Q: The target is D-ribose pyranase from the Terrabacteria group, possibly one domain of it: MQDRRILNPRLLAMLAGAGHTDTIVIADSGLPIAPGVEVLDLSLTPGVPSFLQTFDVVRETLAVERMILAKETEGQPLYRQLEPRLGTVRVEMVSHEEFKRLAARAKGVIRTGECTPYANIALVAGVTF

The starting minibinder is: RPFRSEAEAKEALRYFERQIESLEFLRETGKMDPAEVDRFADNFFERNAPHFAKFRDPFEDFRFDFRRRRRRRRRRRRRRR

Here is the predicted structure of the unmutated complex.
């Protein structure tokens, strides 16, 4: 079992500050993000941190009632690894264009170094906070 | 909106404990000093109190236990010299 405690104070603050129904987006390296949205850029180099590594850390700390993916994500090899991580949480599929629009209204975006196209997920915070 | 059941409130406290574990880890690694930790925690408890309107006792018990654990850790650190 890997240690998934958070070392980045801004990441902890973003997750702890997410209220019920706020949306936190985990984004690949290339997702366009509208001006004015808070972006925490964790990317170091291509592939680091990976999307899945970031997802696992966030999910241990953020209660999520609903997840949103672009339909295009299902066509990527990464989806085989993501799918079991979704568990029983309700998942909504939208077009990538719709995903970009919802990201523009997100509480915050966590930018990863993930190079897989369409490796983005919106996490809608649950009632626990 | 307030939690509707004790089970829901307890599940929320499980995630809350995970966040507190990371906060304490940030203090241990030097990324936050004790005053920053206290401010973060106080703001967090205050922000979340309305969700526990019907279940204030579990929330306040959790807050009390957090402060007791911190007091014990401060005493242990003084003895590590």
């Amino acid at each position: 079992m890997q240690d998934r405690r958070i070392l980045n104070p801004r990441l902890l603050a973003m997750l702890a500050g997410a209220g019920h129904t706020d949306t936190i987006v985990i984004a690949d390296s290339g997702l366009p993000i509208a001006p004015g949205v808070e972006v925490l850029d964790l990317s170091l180099t291509p592939g680091v941190p990976s999307f899945l590594q970031t997802f696992d850390v966030v999910r241990e700390t953020l209660a999520v009632e609903r997840m949103i993916l672009a339909k295009e994500t299902e066509g990527q090899p990464l989806y085989r690894q993501l799918e079991p991580r979704l568990g029983t949480v309700r998942v909504e599929m939208v077009s990538h264009e719709e995903f970009k629009r919802l990201a523009a209204r997100a509480k915050g975006v966590i930018r990863t170094g993930e190079c897989t196209p369409y490796a983005n997920i919106a996490l809608v915070a649950g009632v626990t906070f | 909106r307030p939690f509707r059941s004790e089970a829901e409130a307890k599940e929320a406290l499980r995630y809350f404990e995970r966040q507190i574990e990371s906060l304490e880890f940030l203090r241990e690694t030097g990324k936050m000093d004790p005053a920053e930790v206290d401010r973060f925690a106080d703001n967090f408890f205050e922000r979340n109190a309305p969700h526990f309107a019907k279940f204030r006792d579990p929330f306040e018990d959790f807050r009390f236990d957090f402060r007791r654990r911190r007091r014990r850790r401060r005493r242990r650190r003084r003895r590590r010299r």

A: All structures and effects here are computed, not measured by experiment.

Q: What happens when the binder's phenylalanine 25 goes to arginine and phenylalanine 44 to proline?

A: Phe25, in the first helix, rests on target Arg5 and Leu7, while Phe44, in the second, grazes target Ala16. The variant underperforms badly in silico, with no reliable binding pose. Arginine may repel target Arg5 and proline may disrupt its helix, but the effects cannot be separated.

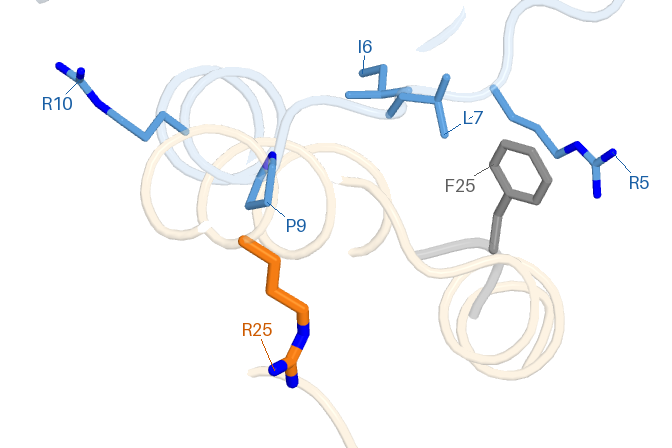
Phenylalanine 25 to arginine, overlaid on the reference pose near target Arg5 and Leu7, with the old side chain gray, the new one orange and target residues blue. Each close-up shows one of several predicted models, with close polar atoms joined by dashes; the discussion ignores those that don't recur across predictions.

Q: What about phenylalanine 25 to serine, with glutamate 46 to aspartate?

A: Phe25 covers target Arg5 and Leu7; Glu46 has no lasting target contact. Binding is predicted to weaken sharply, and the binder's placement becomes uncertain. Serine probably offers too little nonpolar surface, though aspartate could also destabilize the second helix.

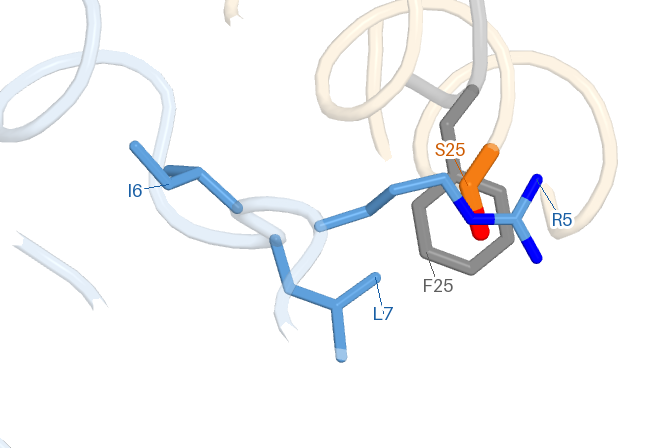
Phenylalanine 25 to serine, overlaid on the reference pose beside target Arg5, Ile6 and Leu7.

Q: And glutamine 19 to valine?

A: Gln19, in the first helix, touches target Ala16 and Thr61 and hydrogen-bonds to the Thr61 backbone. This mutation is predicted to strengthen binding greatly, so the variant becomes the reference. Valine keeps only the Ala16 contact, and binder Arg47 gains one with target Gly17. A compact nonpolar group may suit this largely hydrophobic spot enough to outweigh the lost hydrogen bond.

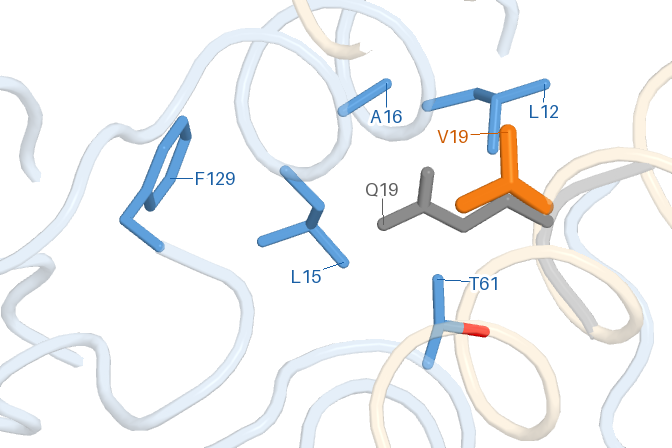
Glutamine 19 to valine, with target Leu12, Ala16 and Thr61.

Q: How does phenylalanine 25 to proline fare with glutamate 28 to glutamine?

A: Phe25 lies against target Arg5 and Leu7, and Glu28 just brushes that arginine. The pair falls far below the reference in silico, yielding no dependable pose. Proline likely distorts the helix, and neutralizing Glu28 may remove an attraction to Arg5.

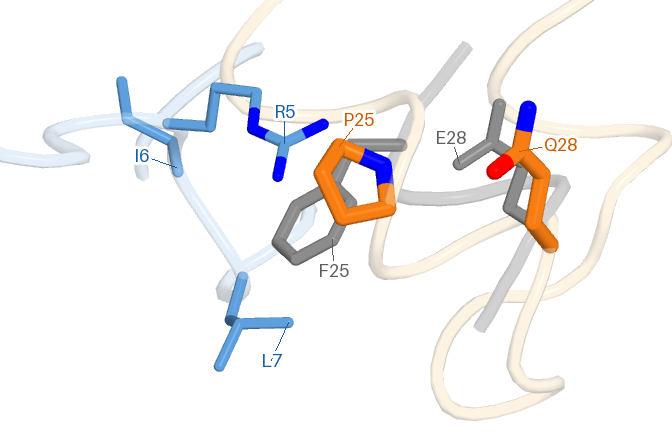
Phenylalanine 25 to proline and glutamate 28 to glutamine, overlaid on the reference pose by target Arg5 and Leu7.

Q: What comes of serine 22 to threonine plus leucine 26 to phenylalanine?

A: Both sit in the first helix. Ser22 hydrogen-bonds to the backbone of target Ile6 and touches Ile6 and Leu12; Leu26 meets target Leu7, Pro9 and Leu12. Predicted binding is much weaker. Thr22 retains only Leu12, while Phe26 adds Ile6 and binder Lys31 bonds to the target Leu7 backbone. Losing serine's hydrogen bond or crowding by the ring could be responsible.

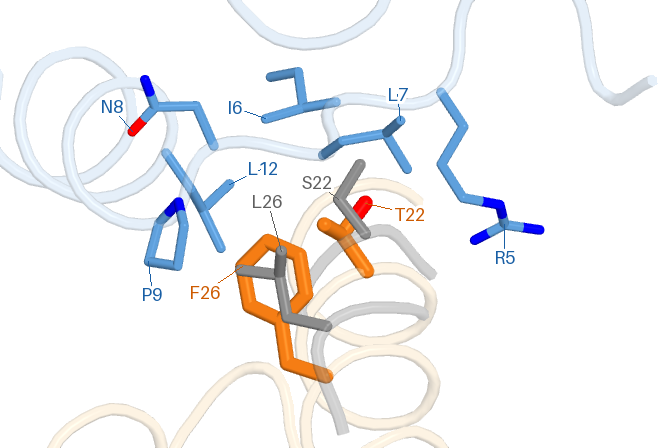
Serine 22 to threonine and leucine 26 to phenylalanine, with target Ile6, Leu7, Pro9 and Leu12.

Q: And serine 22 to leucine alone?

A: That removes the hydroxyl bonded to target Ile6, and the variant underperforms in silico. Leucine touches more of the target, reaching Arg5 and Thr61 as well as Ile6 and Leu12, but cannot make the hydrogen bond. A small polar group seems to be worth more here than extra packing.

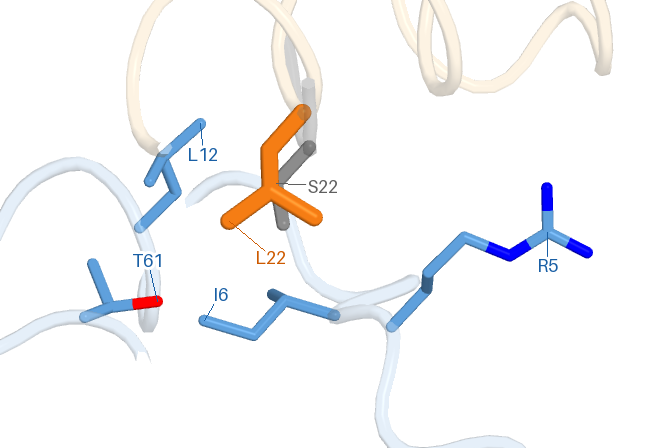
Serine 22 to leucine, among target Arg5, Ile6, Leu12 and Thr61.

Q: What does phenylalanine 3 to methionine do?

A: Phe3, in the binder's opening loop, leans on target Val127 and Thr128. Predicted binding is essentially unchanged, and the reference stays. Methionine keeps only Val127, and binder Arg47 loses target Gly17, suggesting that neither lost contact matters much.

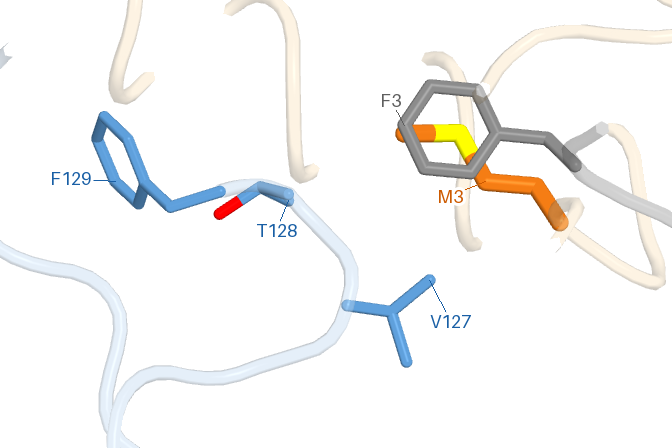
Phenylalanine 3 to methionine, near target Val127, Thr128 and Phe129.

Q: How about arginine 1 to serine with serine 22 to valine?

A: Arg1 has no stable target partner in the reference, whereas Ser22 bonds to target Ile6. Together the mutations are predicted to weaken binding severely, and no convincing pose emerges. Valine's lack of a hydroxyl is the likelier cause, though it is not isolated.

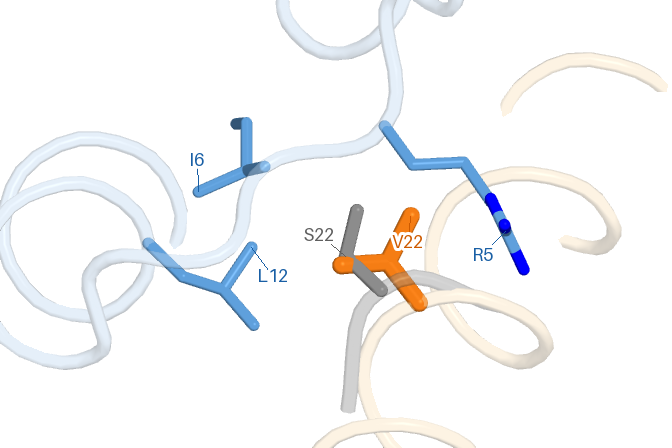
Serine 22 to valine, with target Arg5, Ile6 and Leu12.

Q: What about tyrosine 15 to isoleucine and arginine 18 to tyrosine?

A: From the first helix, Tyr15 spans target Thr61, Leu62 and Ala63, while Arg18 touches target Thr61 and forms a salt bridge with Glu60. The variant does far worse in silico. Ile15 loses Leu62, and Tyr18 trades the salt bridge for a hydrogen bond to Glu60. Reduced coverage and the missing charge pair may both contribute.

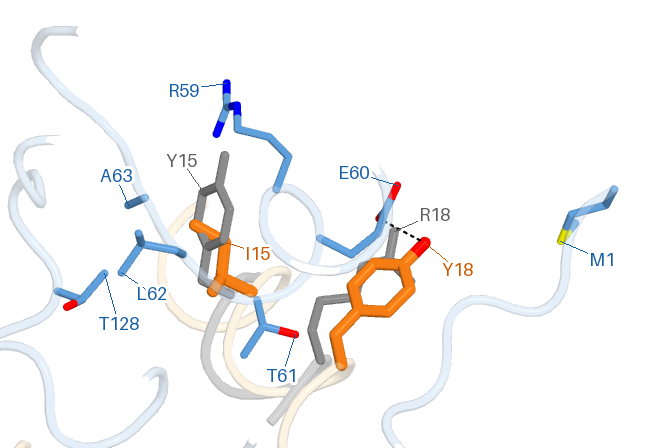
Tyrosine 15 to isoleucine and arginine 18 to tyrosine, facing target Glu60, Thr61, Leu62 and Ala63.

Q: And lysine 31 to glutamate?

A: Lys31, in the loop between the helices, only skims target Leu7 and Pro9. The mutation is predicted to weaken binding drastically, leaving no trustworthy pose. Such light contacts do not explain this; lysine's positive charge or length may matter.

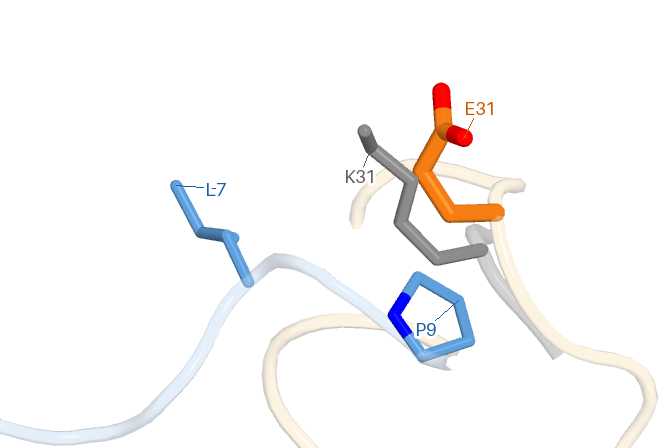
Lysine 31 to glutamate, overlaid on the reference pose near target Leu7 and Pro9.

Q: What follows from phenylalanine 25 to leucine with histidine 51 to arginine?

A: Phe25 sits on target Arg5 and Leu7, and His51, in the second helix, on target Phe129. This variant outperforms the reference in silico and replaces it. Leucine keeps both contacts, while arginine hydrogen-bonds to the backbones of target Val127 and Phe129. Binder Glu8 and Lys31 gain target Thr128 and Pro9, respectively, as binder Phe3 loses Thr128 and Val19 loses Ala16. Arginine's reach and leucine's compact fit could each help, but neither is tested alone.

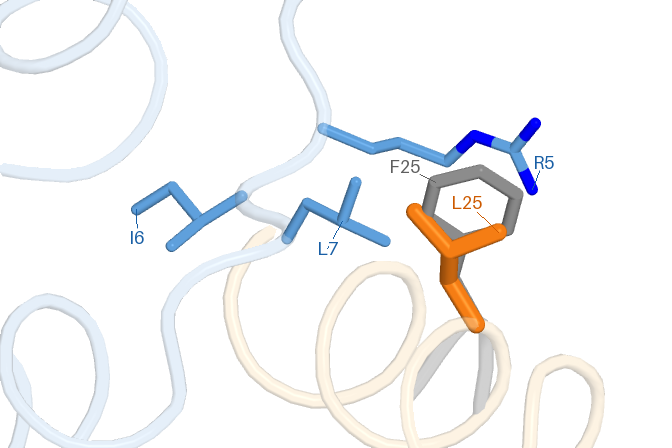
Phenylalanine 25 to leucine, beside target Arg5, Ile6 and Leu7.

Q: What does lysine 31 to asparagine change?

A: Lys31 now rests on target Pro9. Replacing it brings a large drop in predicted binding. Asparagine hardly reaches target Leu7 and Pro9, and binder Glu8 loses target Thr128. Like glutamate, it is shorter than lysine and lacks the positive charge, so either property may count.

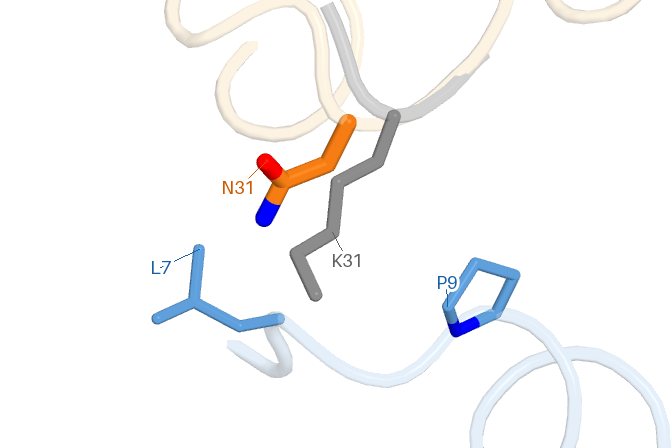
Lysine 31 to asparagine, with target Leu7 and Pro9.

Q: And arginine 18 to phenylalanine with serine 22 to glutamine?

A: Arg18 pairs with target Glu60, and Ser22 bonds to target Ile6. In silico the variant underperforms heavily, and its pose cannot be assigned with confidence. Phenylalanine cannot form the salt bridge, and glutamine may be too long for serine's spot.

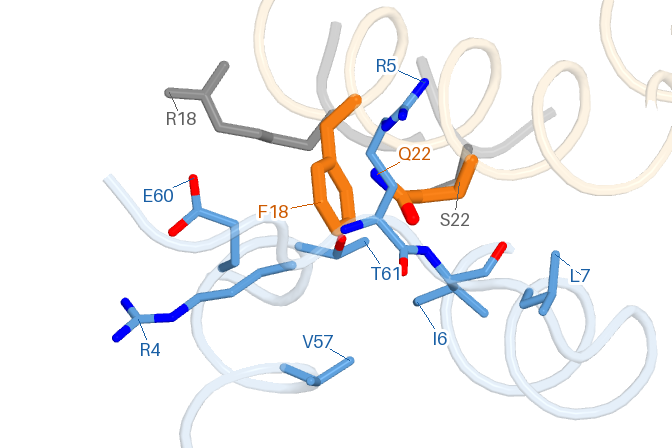
Arginine 18 to phenylalanine and serine 22 to glutamine, overlaid on the reference pose near target Ile6, Glu60 and Thr61.

Q: How does proline 2 to phenylalanine do?

A: Pro2, in the opening loop, makes no persistent target contact. The variant performs about the same in silico and is not kept. Phenylalanine finds no partner either, which probably explains this, although binder Arg1 and Glu8 now touch target Val127.

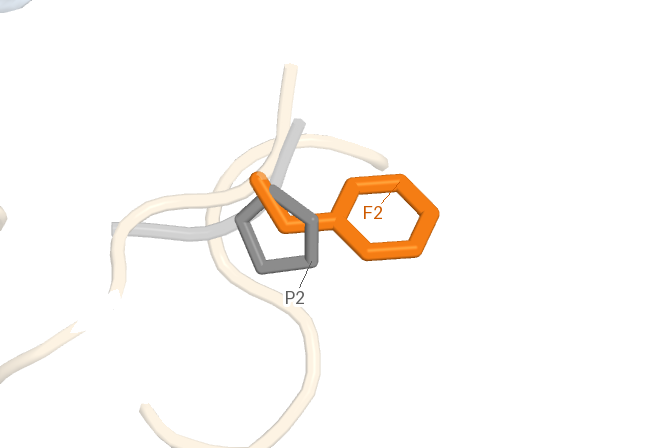
Proline 2 to phenylalanine, with no target residue close enough to draw.

Q: What about leucine 25 to tyrosine?

A: Leu25 contacts target Arg5 and Leu7. The mutation is predicted to weaken binding substantially. Tyrosine touches the same pair, but binder Lys31 loses target Pro9 and contacts around target Thr128 shift. Since phenylalanine is accommodated in earlier references, the added hydroxyl may be the problem, though the contacts do not settle it.

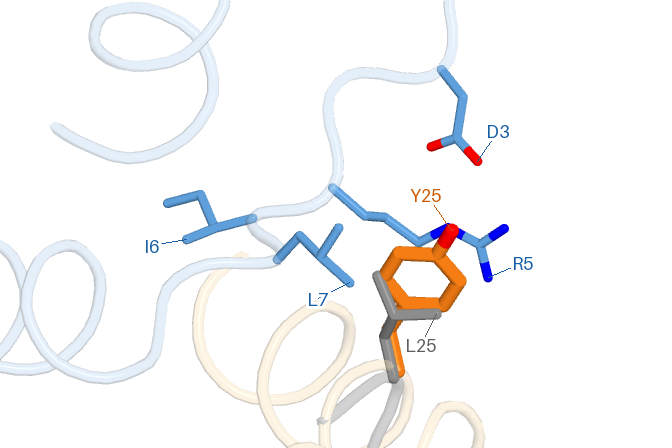
Leucine 25 to tyrosine, near target Asp3, Arg5 and Leu7.

Q: And glutamate 8 to aspartate?

A: Glu8, early in the first helix, touches target Thr128. Predicted binding holds level, so the reference stands. Aspartate preserves both charge and contact, suggesting that length matters little here.

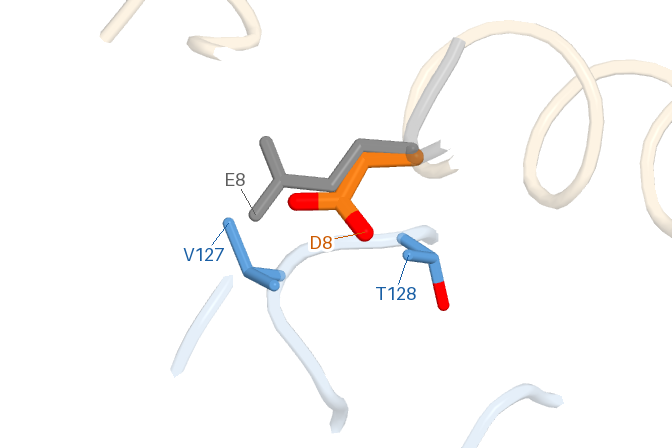
Glutamate 8 to aspartate, by target Val127 and Thr128.

Q: What happens with phenylalanine 3 to alanine and tyrosine 15 to histidine?

A: Phe3 now only grazes target Val127 and Thr128, while Tyr15 covers target Thr61, Leu62, Ala63 and Phe129. The pair underperforms in silico. Ala3 touches Phe129, His15 exchanges that broad packing for a hydrogen bond to the Thr61 backbone, and binder Arg51 loses its bond to Val127. The smaller ring at position 15 is a plausible cause, but is not isolated.

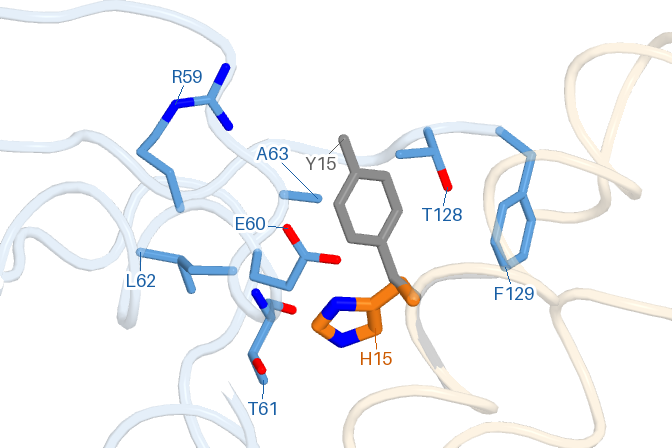
Tyrosine 15 to histidine, with target Thr61, Leu62, Ala63 and Phe129.

Q: And serine 22 to methionine with asparagine 48 to leucine?

A: Ser22 bonds to target Ile6; Asn48, in the second helix, lightly brushes target Phe129. Binding is predicted to weaken greatly. Met22 touches target Arg5, Ile6 and Leu12 without the hydrogen bond, and Leu48 settles against Phe129. Added packing again seems unable to replace serine's bond, though Leu48 may share the blame.

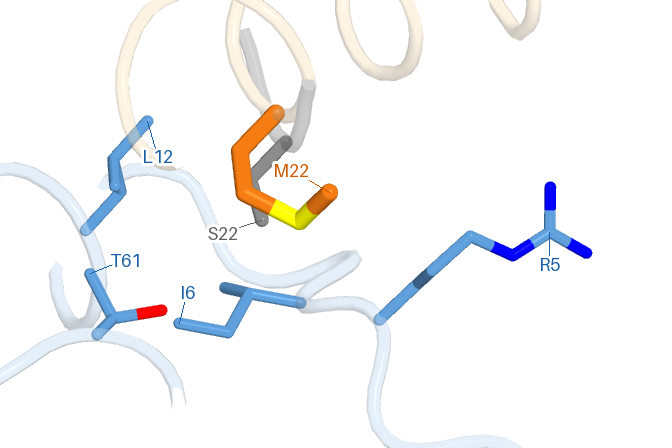
Serine 22 to methionine, among target Arg5, Ile6, Leu12 and Thr61.

Q: Which design is best overall?

A: The one carrying glutamine 19 to valine, phenylalanine 25 to leucine and histidine 51 to arginine. It far outperforms the start in silico, with a confidently predicted interface.

Its sequence is: RPFRSEAEAKEALRYFERVIESLELLRETGKMDPAEVDRFADNFFERNAPRFAKFRDPFEDFRFDFRRRRRRRRRRRRRRR

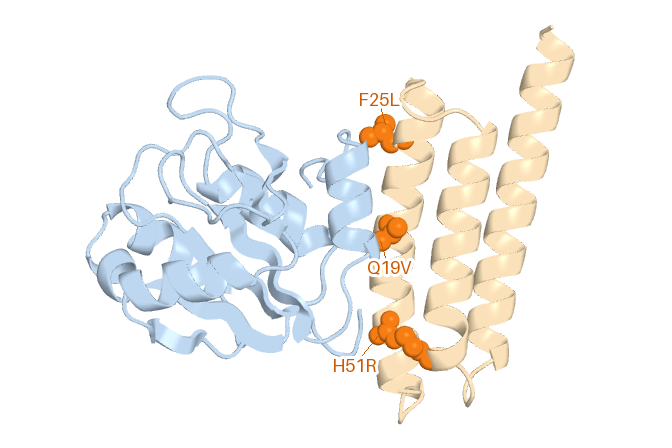
The final complex, with the target pale blue, the binder pale orange and side chains that differ from the start as orange spheres.

Q: What does this target want from a binder?

A: The predictions favor nonpolar packing framed by specific polar contacts. Binder Leu23, Leu25, Leu26, Phe40 and Phe44 cover the patch formed by target Leu7, Pro9, Leu12, Ala13 and Ala16. Position 19 does better with compact valine than glutamine, even though valine's own target contact fades in the final design. A large aromatic at position 15 spans target Thr61 to Ala63 and Phe129.

Around these, the predictions favor serine at 22 for the target Ile6 backbone, arginine at 18 for target Glu60, and lysine at 31 beside target Pro9. Binder Arg47 and Arg51 supply backbone hydrogen bonds to target Ala16 and to Val127 and Phe129, respectively. Positions 2, 3 and 8 tolerate the single mutations tried.

The models argue against larger side chains at 22, tyrosine at 25, and glutamate or asparagine at 31. Paired mutations also caution against helix prolines, polar residues at 25, shrinking Tyr15 and losing the Arg18 salt bridge.